Minibinder variants against mouse exosome complex component CSL4

The target is exosome complex component CSL4 from Mus musculus.

Target sequence: MAPPVRYCIPGERLCNLEEGSPGSGTYTRHGYIFSSLAGCLMKTSENGAVPVVSVMRETESQLLPDVGAVVTCKVSSINSRFAKVHILYVGSTPLKNAFRGTIRKEDIRATEKDKVEIYKSFRPGDIVLAKVISLGDAQSNYLLTTAENELGVVVAHSESGVQMVPISWCEMQCPKTHTKEFRKVARVQPEFLQT

Starting binder sequence: SDLDIILTMGRFLKEVLGETIKIIKKLNKEQGERMLKVLKEMRKFLKEDYKEQKKKIKSKKSEQAVEALEDMIEMADFLIKLTKKRLKKLN

Here is the predicted structure of the unmutated complex.
Amino acid sequence: MAPPVRYCIPGERLCNLEEGSPGSGTYTRHGYIFSSLAGCLMKTSENGAVPVVSVMRETESQLLPDVGAVVTCKVSSINSRFAKVHILYVGSTPLKNAFRGTIRKEDIRATEKDKVEIYKSFRPGDIVLAKVISLGDAQSNYLLTTAENELGVVVAHSESGVQMVPISWCEMQCPKTHTKEFRKVARVQPEFLQT
Amino acid sequence: SDLDIILTMGRFLKEVLGETIKIIKKLNKEQGERMLKVLKEMRKFLKEDYKEQKKKIKSKKSEQAVEALEDMIEMADFLIKLTKKRLKKLN
Repeated sequence: MAPPVRYCIPGERLCNLEEGSPGSGTYTRHGYIFSSLAGCLMKTSENGAVPVVSVMRETESQLLPDVGAVVTCKVSSINSRFAKVHILYVGSTPLKNAFRGTIRKEDIRATEKDKVEIYKSFRPGDIVLAKVISLGDAQSNYLLTTAENELGVVVAHSESGVQMVPISWCEMQCPKTHTKEFRKVARVQPEFLQT
Repeated sequence: SDLDIILTMGRFLKEVLGETIKIIKKLNKEQGERMLKVLKEMRKFLKEDYKEQKKKIKSKKSEQAVEALEDMIEMADFLIKLTKKRLKKLN
């Protein structure tokens, strides 16, 4: 379970300058750090340095992706081992700042993992529905999975720039050129077949 | 300067008073007890600042600082009452 949030108010004395370094949402007076906002206390430290003490407005405290969260991503690059993405939404909530994530080859499908090819699953620019399986290093490289039928590509464009239509669990088709491209397609099977 | 800090703190408290009220209204018992201590300490220091600044009013800026301190003390009193009300609901 996550520790309870420490709420701060304007004018609250947070610590002295020997115990911390002033960050956003703070000001200093007479050797102490004070909150300038009503919000949540954030402390971050690096390699034995005194922590940077910040206060974040609750309205600016973005919903951070957590393990098990369903996220909407845009593929930024691919290689033979993984796809790199930017996380744009957590559930239906847009993020003010995108987070980075990685979908490993072994996390693309639940079955036949050794036959999965990244290049047949995702392409740069694809919009992908994924689930968080690890928070990564300092929330800067989330590990994601599409190994559920409901997860995978939801929007992709053909070479001609036309949005493709899913035609199966593993293929999408350009409605203009009729060219087919492999993708790991996200859909609930009954809904996909009906439309 | 210290006068600039006092004026800036007054502005901060006014600008986010609504957010402060929302936070207080959702505190649990332990958080509320901590907040009450924080507010009482802040009010004490504001009163000390007020006494100090009132003794040496010699400029328009120092008069503005005294007025800001009066406003902040009033807001602290209100927030203390609000926090006590929240804690009473939790008991």

All structures and outcomes here come from computational prediction, with nothing measured in a laboratory.

The first candidate, E19→Q in binder helix 1, is a poorer predicted binder than the starting design. E19 forms a salt bridge with target R57, whereas Q19 only grazes target A38. The two side chains are similar in size, so the missing charge is the likely cause.

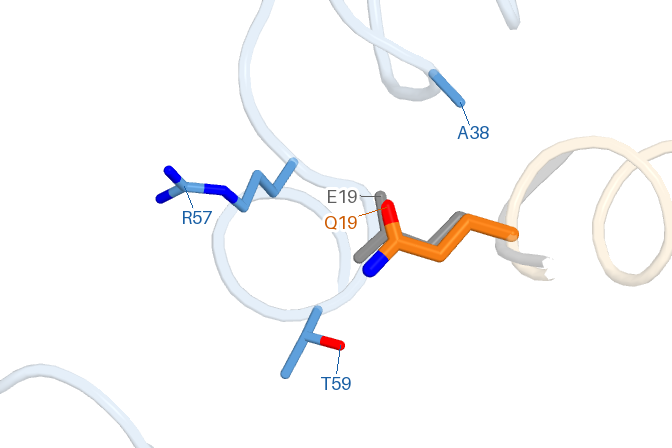
E19→Q near target A38, R57 and T59, with the old side chain in gray, the new one in orange and target residues in blue. Each close-up shows one of several predicted models, with close polar atoms joined by dashes; a bond that most other predictions lack is treated as absent in the text.

M9→E, also in helix 1, leaves predicted binding about the same. Methionine rests against target G11 and Y27, while glutamate hydrogen bonds to target Y27 and pairs with target R29. Binder D2 loses its own salt bridge to that arginine, so the gain may be offset. M9 stays.

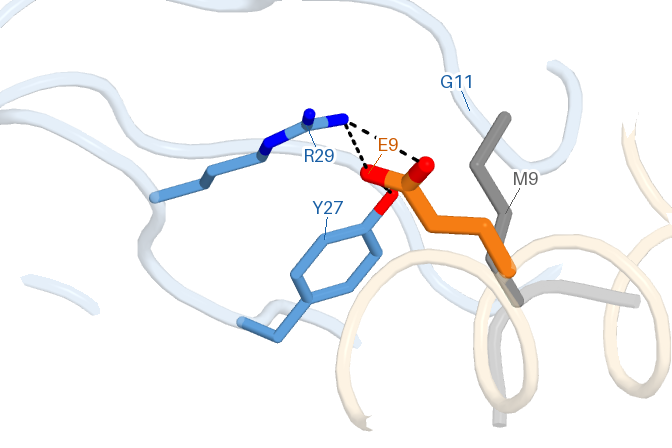
M9→E with target G11, Y27 and R29.

For R34→Y in helix 2, the predicted effect is neutral. Arginine forms a salt bridge with target E12 and a hydrogen bond to the backbone of target Y7, but lies near the positive charge of target R6. Tyrosine instead packs against and hydrogen bonds to target R6. Relief of repulsion may balance the lost bonds, and R34 is retained.

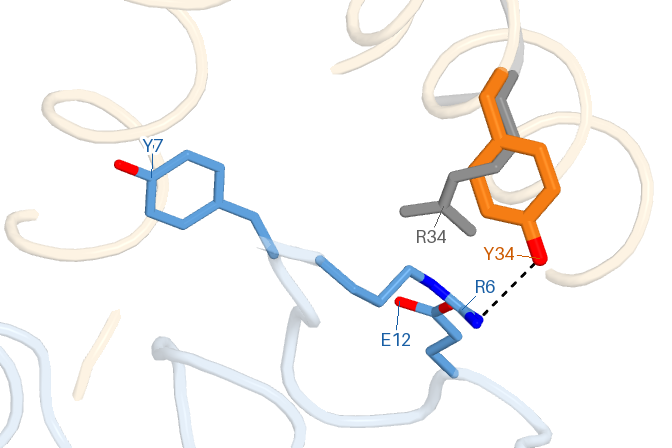
R34→Y with target R6, Y7 and E12.

D49→Y in helix 2 is predicted to diminish binding. Aspartate pairs with target R29, whereas tyrosine finds no stable partner. The start of helix 1 also changes its contacts: binder D2 loses its salt bridge, and binder I5 trades target Y27 for target H30 and F34. This wider rearrangement may contribute to the loss.

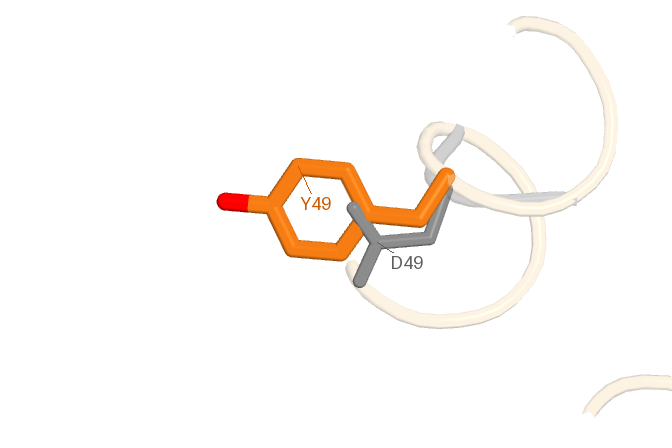
D49→Y, with the old binder superposed on the new pose and no target residue near enough to show.

F12→Y in helix 1 comes out ahead in the prediction and becomes the best design so far. Both rings lie against target Y27 and S36, and elsewhere binder F45 gains contact with target R13. A hydroxyl may suit this partly polar patch, but no new hydrogen bond appears, so the local contacts do not explain the gain.

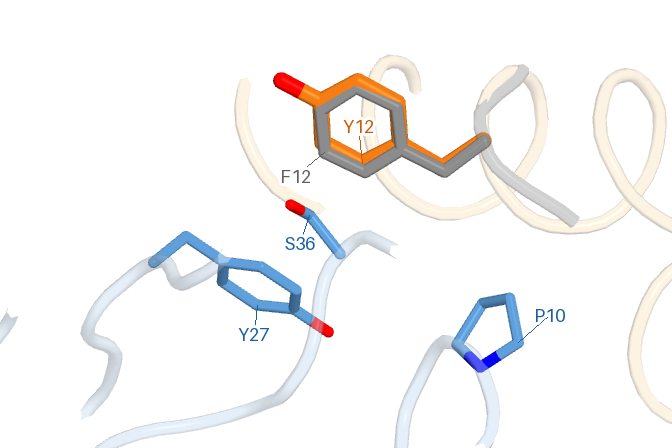
F12→Y with target P10, Y27 and S36.

On the Y12 background, M9→E makes no appreciable difference to predicted binding and is set aside. Glutamate keeps methionine's packing against target Y27, adding a hydrogen bond to it and a salt bridge to target R29. Binder D2 loses its bonds to target R29 and H30, again suggesting an even exchange.

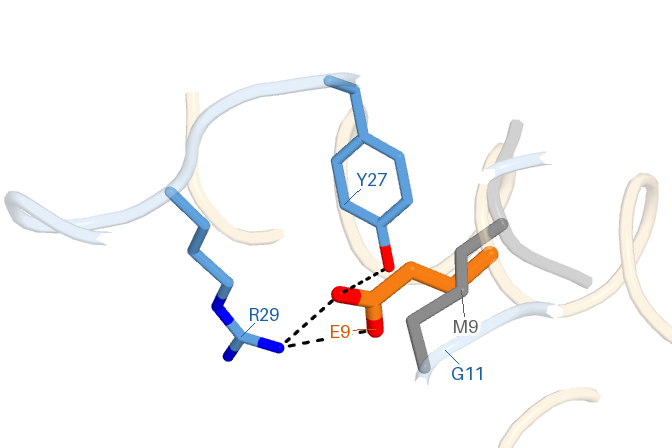
M9→E beside target G11, Y27 and R29.

The candidate I5→L + M42→Y + F45→Q, spanning both helices, comes out level in the prediction and is not kept. L5 preserves isoleucine's packing against target Y27 and R29, and Y42 covers target G11 as methionine does. Q45 gives up the phenylalanine's contact with target R13 and only brushes target R29 and F34. Much of the packing thus survives, although individual effects could be cancelling.

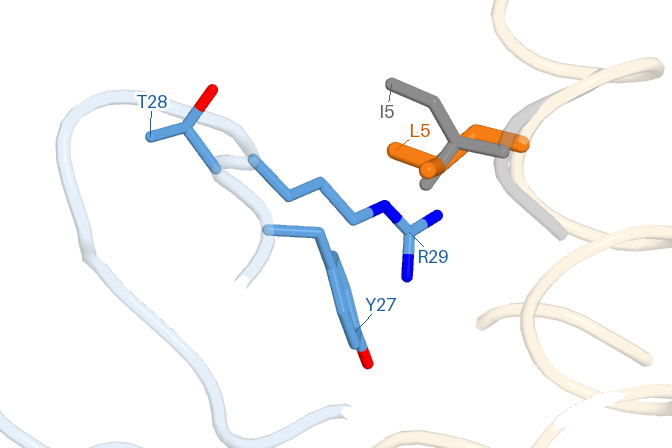
I5→L with target Y27, T28 and R29.

E19→W in helix 1 is a far poorer predicted binder than the best design so far. The mutation removes the acid that pairs with target R57 and introduces a large, uncharged ring. The binder cannot be placed reliably on the target, so lost charge and crowding remain only possible explanations.

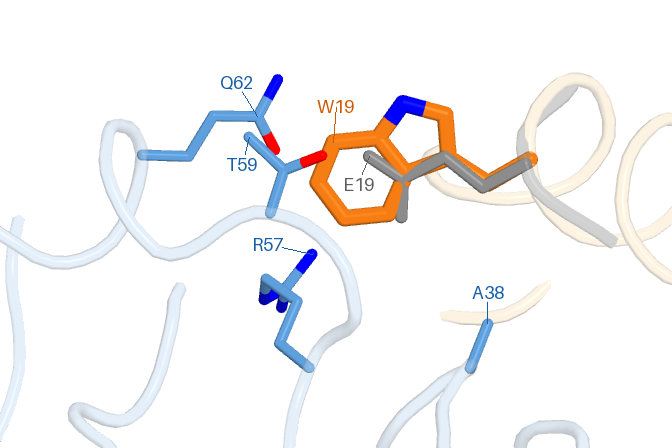
E19→W near target A38, R57, T59 and Q62, with the old binder superposed on the new pose.

With D49→E in helix 2, predicted binding is essentially unchanged, and D49 stays. Despite keeping the charge, glutamate loses the salt bridge to target R29, which also switches from binder D2 to binder D4. That new pairing may compensate. Since glutamate and tyrosine both break the bridge at position 49, its loss alone does not account for the tyrosine result.

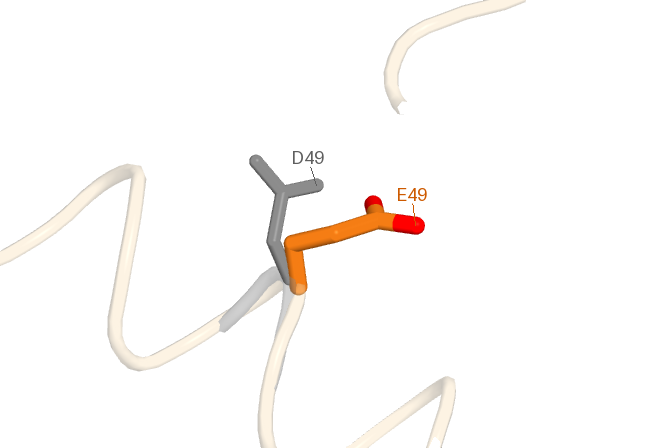
D49→E, with the old binder overlaid on the new pose and no target residue within drawing range.

F45→E in helix 2 has a neutral predicted effect and is not carried forward. Ring packing against target R13 gives way to a salt bridge, while binder E41 loses its bridge to the same residue. The arginine appears simply to change acidic partners.

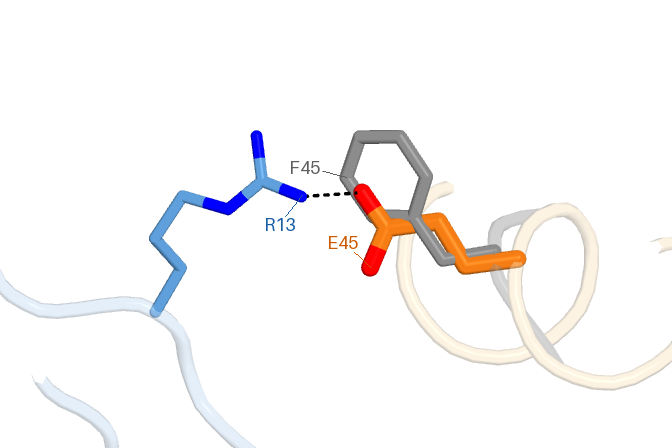
F45→E with target R13.

Y12→F + E41→L + M42→R probably comes out behind in the prediction. In helix 1, F12 keeps the contacts with target Y27 and S36. In helix 2, L41 forfeits the salt bridge to target R13, while R42 stays against target G11 and adds hydrogen bonds to the backbone of target P10 and G11. Reversing the favorable tyrosine mutation plausibly contributes, but the other two effects cannot be separated.

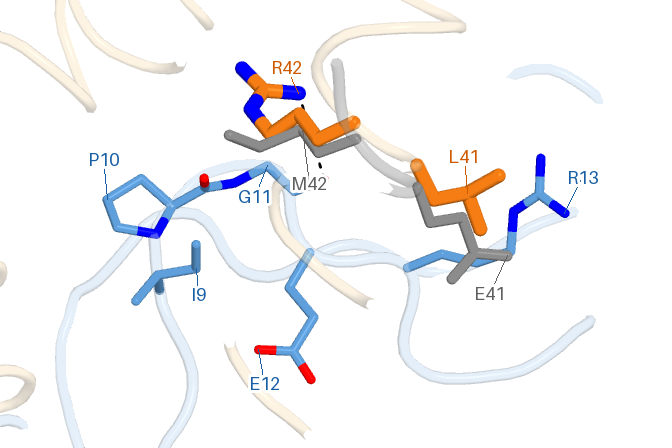
M42→R and E41→L with target I9, P10, G11, E12 and R13.

L13→M in helix 1 is predicted neither to boost nor to diminish binding, so L13 remains. Both side chains meet target P10, and one aliphatic group seems to serve as well as the other there. The salt bridge from binder E41 to target R13 disappears without evident cost.

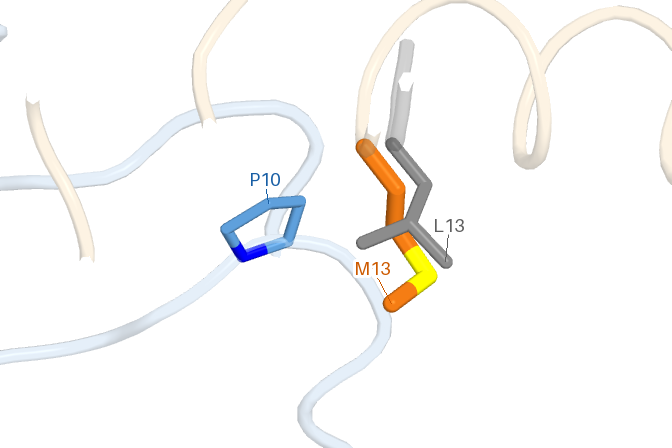
L13→M with target P10.

The predicted effect of Y12→H in helix 1 is negative. Tyrosine sits against target Y27 and S36, whereas histidine makes only glancing contact with target P10 and S36. Phenylalanine also maintains the packing, which suggests that histidine's smaller, more polar ring fills this site less well.

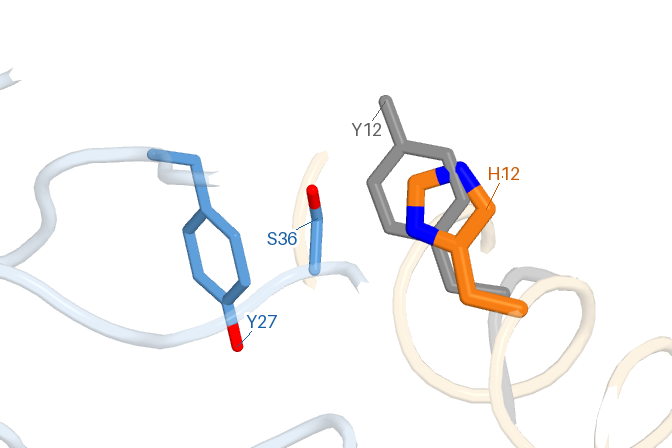
Y12→H with target Y27 and S36.

L13→F in helix 1 is predicted to boost binding and joins Y12 in the best design so far. Phenylalanine retains leucine's contact with target P10 and also reaches target G11. Glycine leaves its backbone exposed, and a broad, flat ring may cover that surface better than leucine or methionine can.

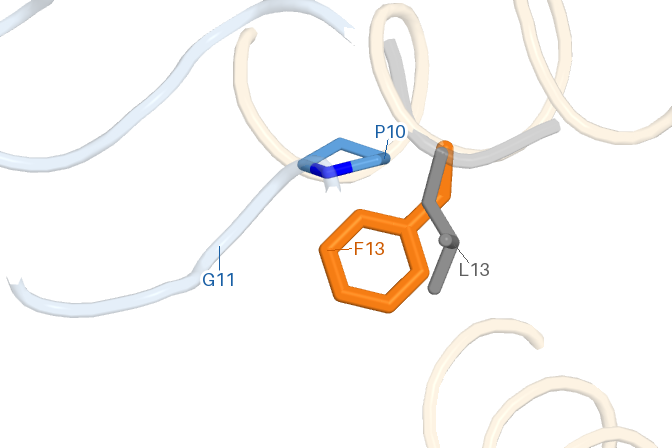
L13→F with target P10 and G11.

With D2→E + V16→N + M42→R, predicted binding is stronger, and all three mutations are carried forward. In helix 1, E2 keeps the salt bridge to target R29 but loses the hydrogen bond to target H30. N16 preserves valine's packing against target P10, L37 and A38, and adds hydrogen bonds to target R57 and the backbone of target S36 and A38. In helix 2, R42 remains against target G11 and gains a hydrogen bond to the backbone of target P10.

Satisfying exposed backbone groups is a plausible source of the gain, but no single mutation can be credited, and R42 also occurs in an earlier candidate that is probably a poorer predicted binder. The gain comes even though binder F13 loses its contacts with target P10 and G11, and binder E19 exchanges its salt bridge for packing against target A38.

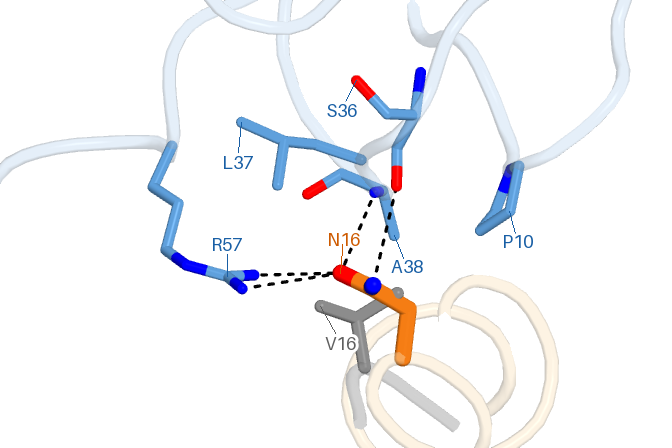
V16→N with target P10, S36, L37, A38 and R57.

Added to this design, M9→E in helix 1 comes out about even in the prediction and is not adopted. Both side chains lie against target Y27 and R29, with glutamate adding a hydrogen bond and a salt bridge, respectively. Possibly offsetting these, binder K26 and R42 lose hydrogen bonds, and R42 now lies near the like charge of target R29.

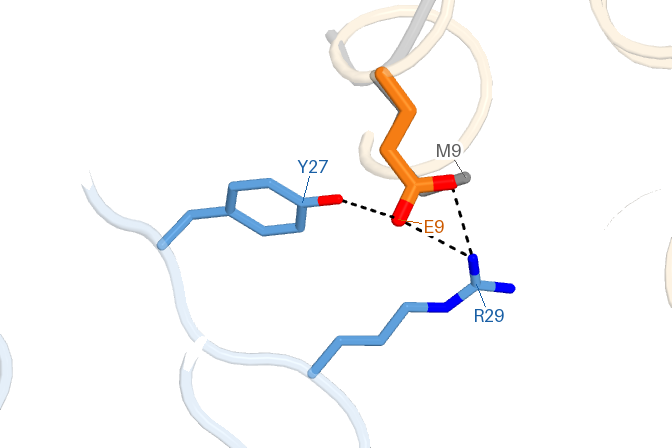
M9→E with target Y27 and R29.

T8→M in helix 1 leaves predicted binding much as it is, and T8 is retained. Threonine has no persistent target contact, while the longer methionine reaches target Y27. Binder R42 loses its hydrogen bond to the backbone of target P10, which may cancel any benefit.

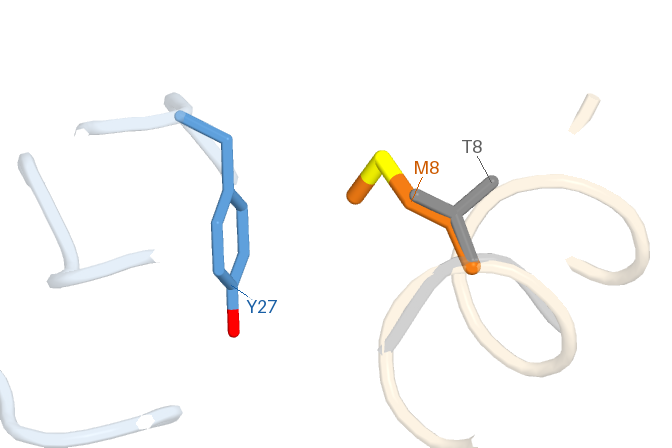
T8→M with target Y27.

The best design overall carries D2→E + F12→Y + L13→F + V16→N + M42→R. It is a far better predicted binder than the start, and its interface is modelled with moderate confidence.

Final binder sequence: SELDIILTMGRYFKENLGETIKIIKKLNKEQGERMLKVLKERRKFLKEDYKEQKKKIKSKKSEQAVEALEDMIEMADFLIKLTKKRLKKLN

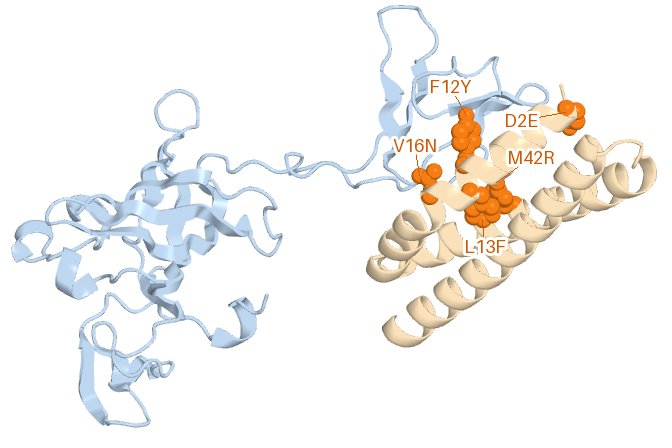
The final complex, with the target in pale blue, the binder in pale orange and side chains that differ from the start as orange spheres.

Against this target, the predictions favor two helices that combine hydrophobic packing with hydrogen bonds to loop backbone. Binder T20, M35, V38 and L39 cover target I9, and binder I23 and L27 cover target Y7, although these positions are not varied here. Binder position 12 favors a large aromatic ring against target Y27 and S36, preferably tyrosine. Position 13 favors phenylalanine over leucine or methionine, though its direct contacts do not persist in the final model. Asparagine at 16 and arginine at 42, both bonding to target backbone, are favored as a set with glutamate at 2, which pairs with target R29.

The predictions argue against histidine at binder position 12, tyrosine at 49, and glutamine or especially tryptophan in place of E19. Extra acids at positions 9 or 45 bring no predicted benefit, perhaps because target R29 and R13 already have acidic partners in the designs where these are tried.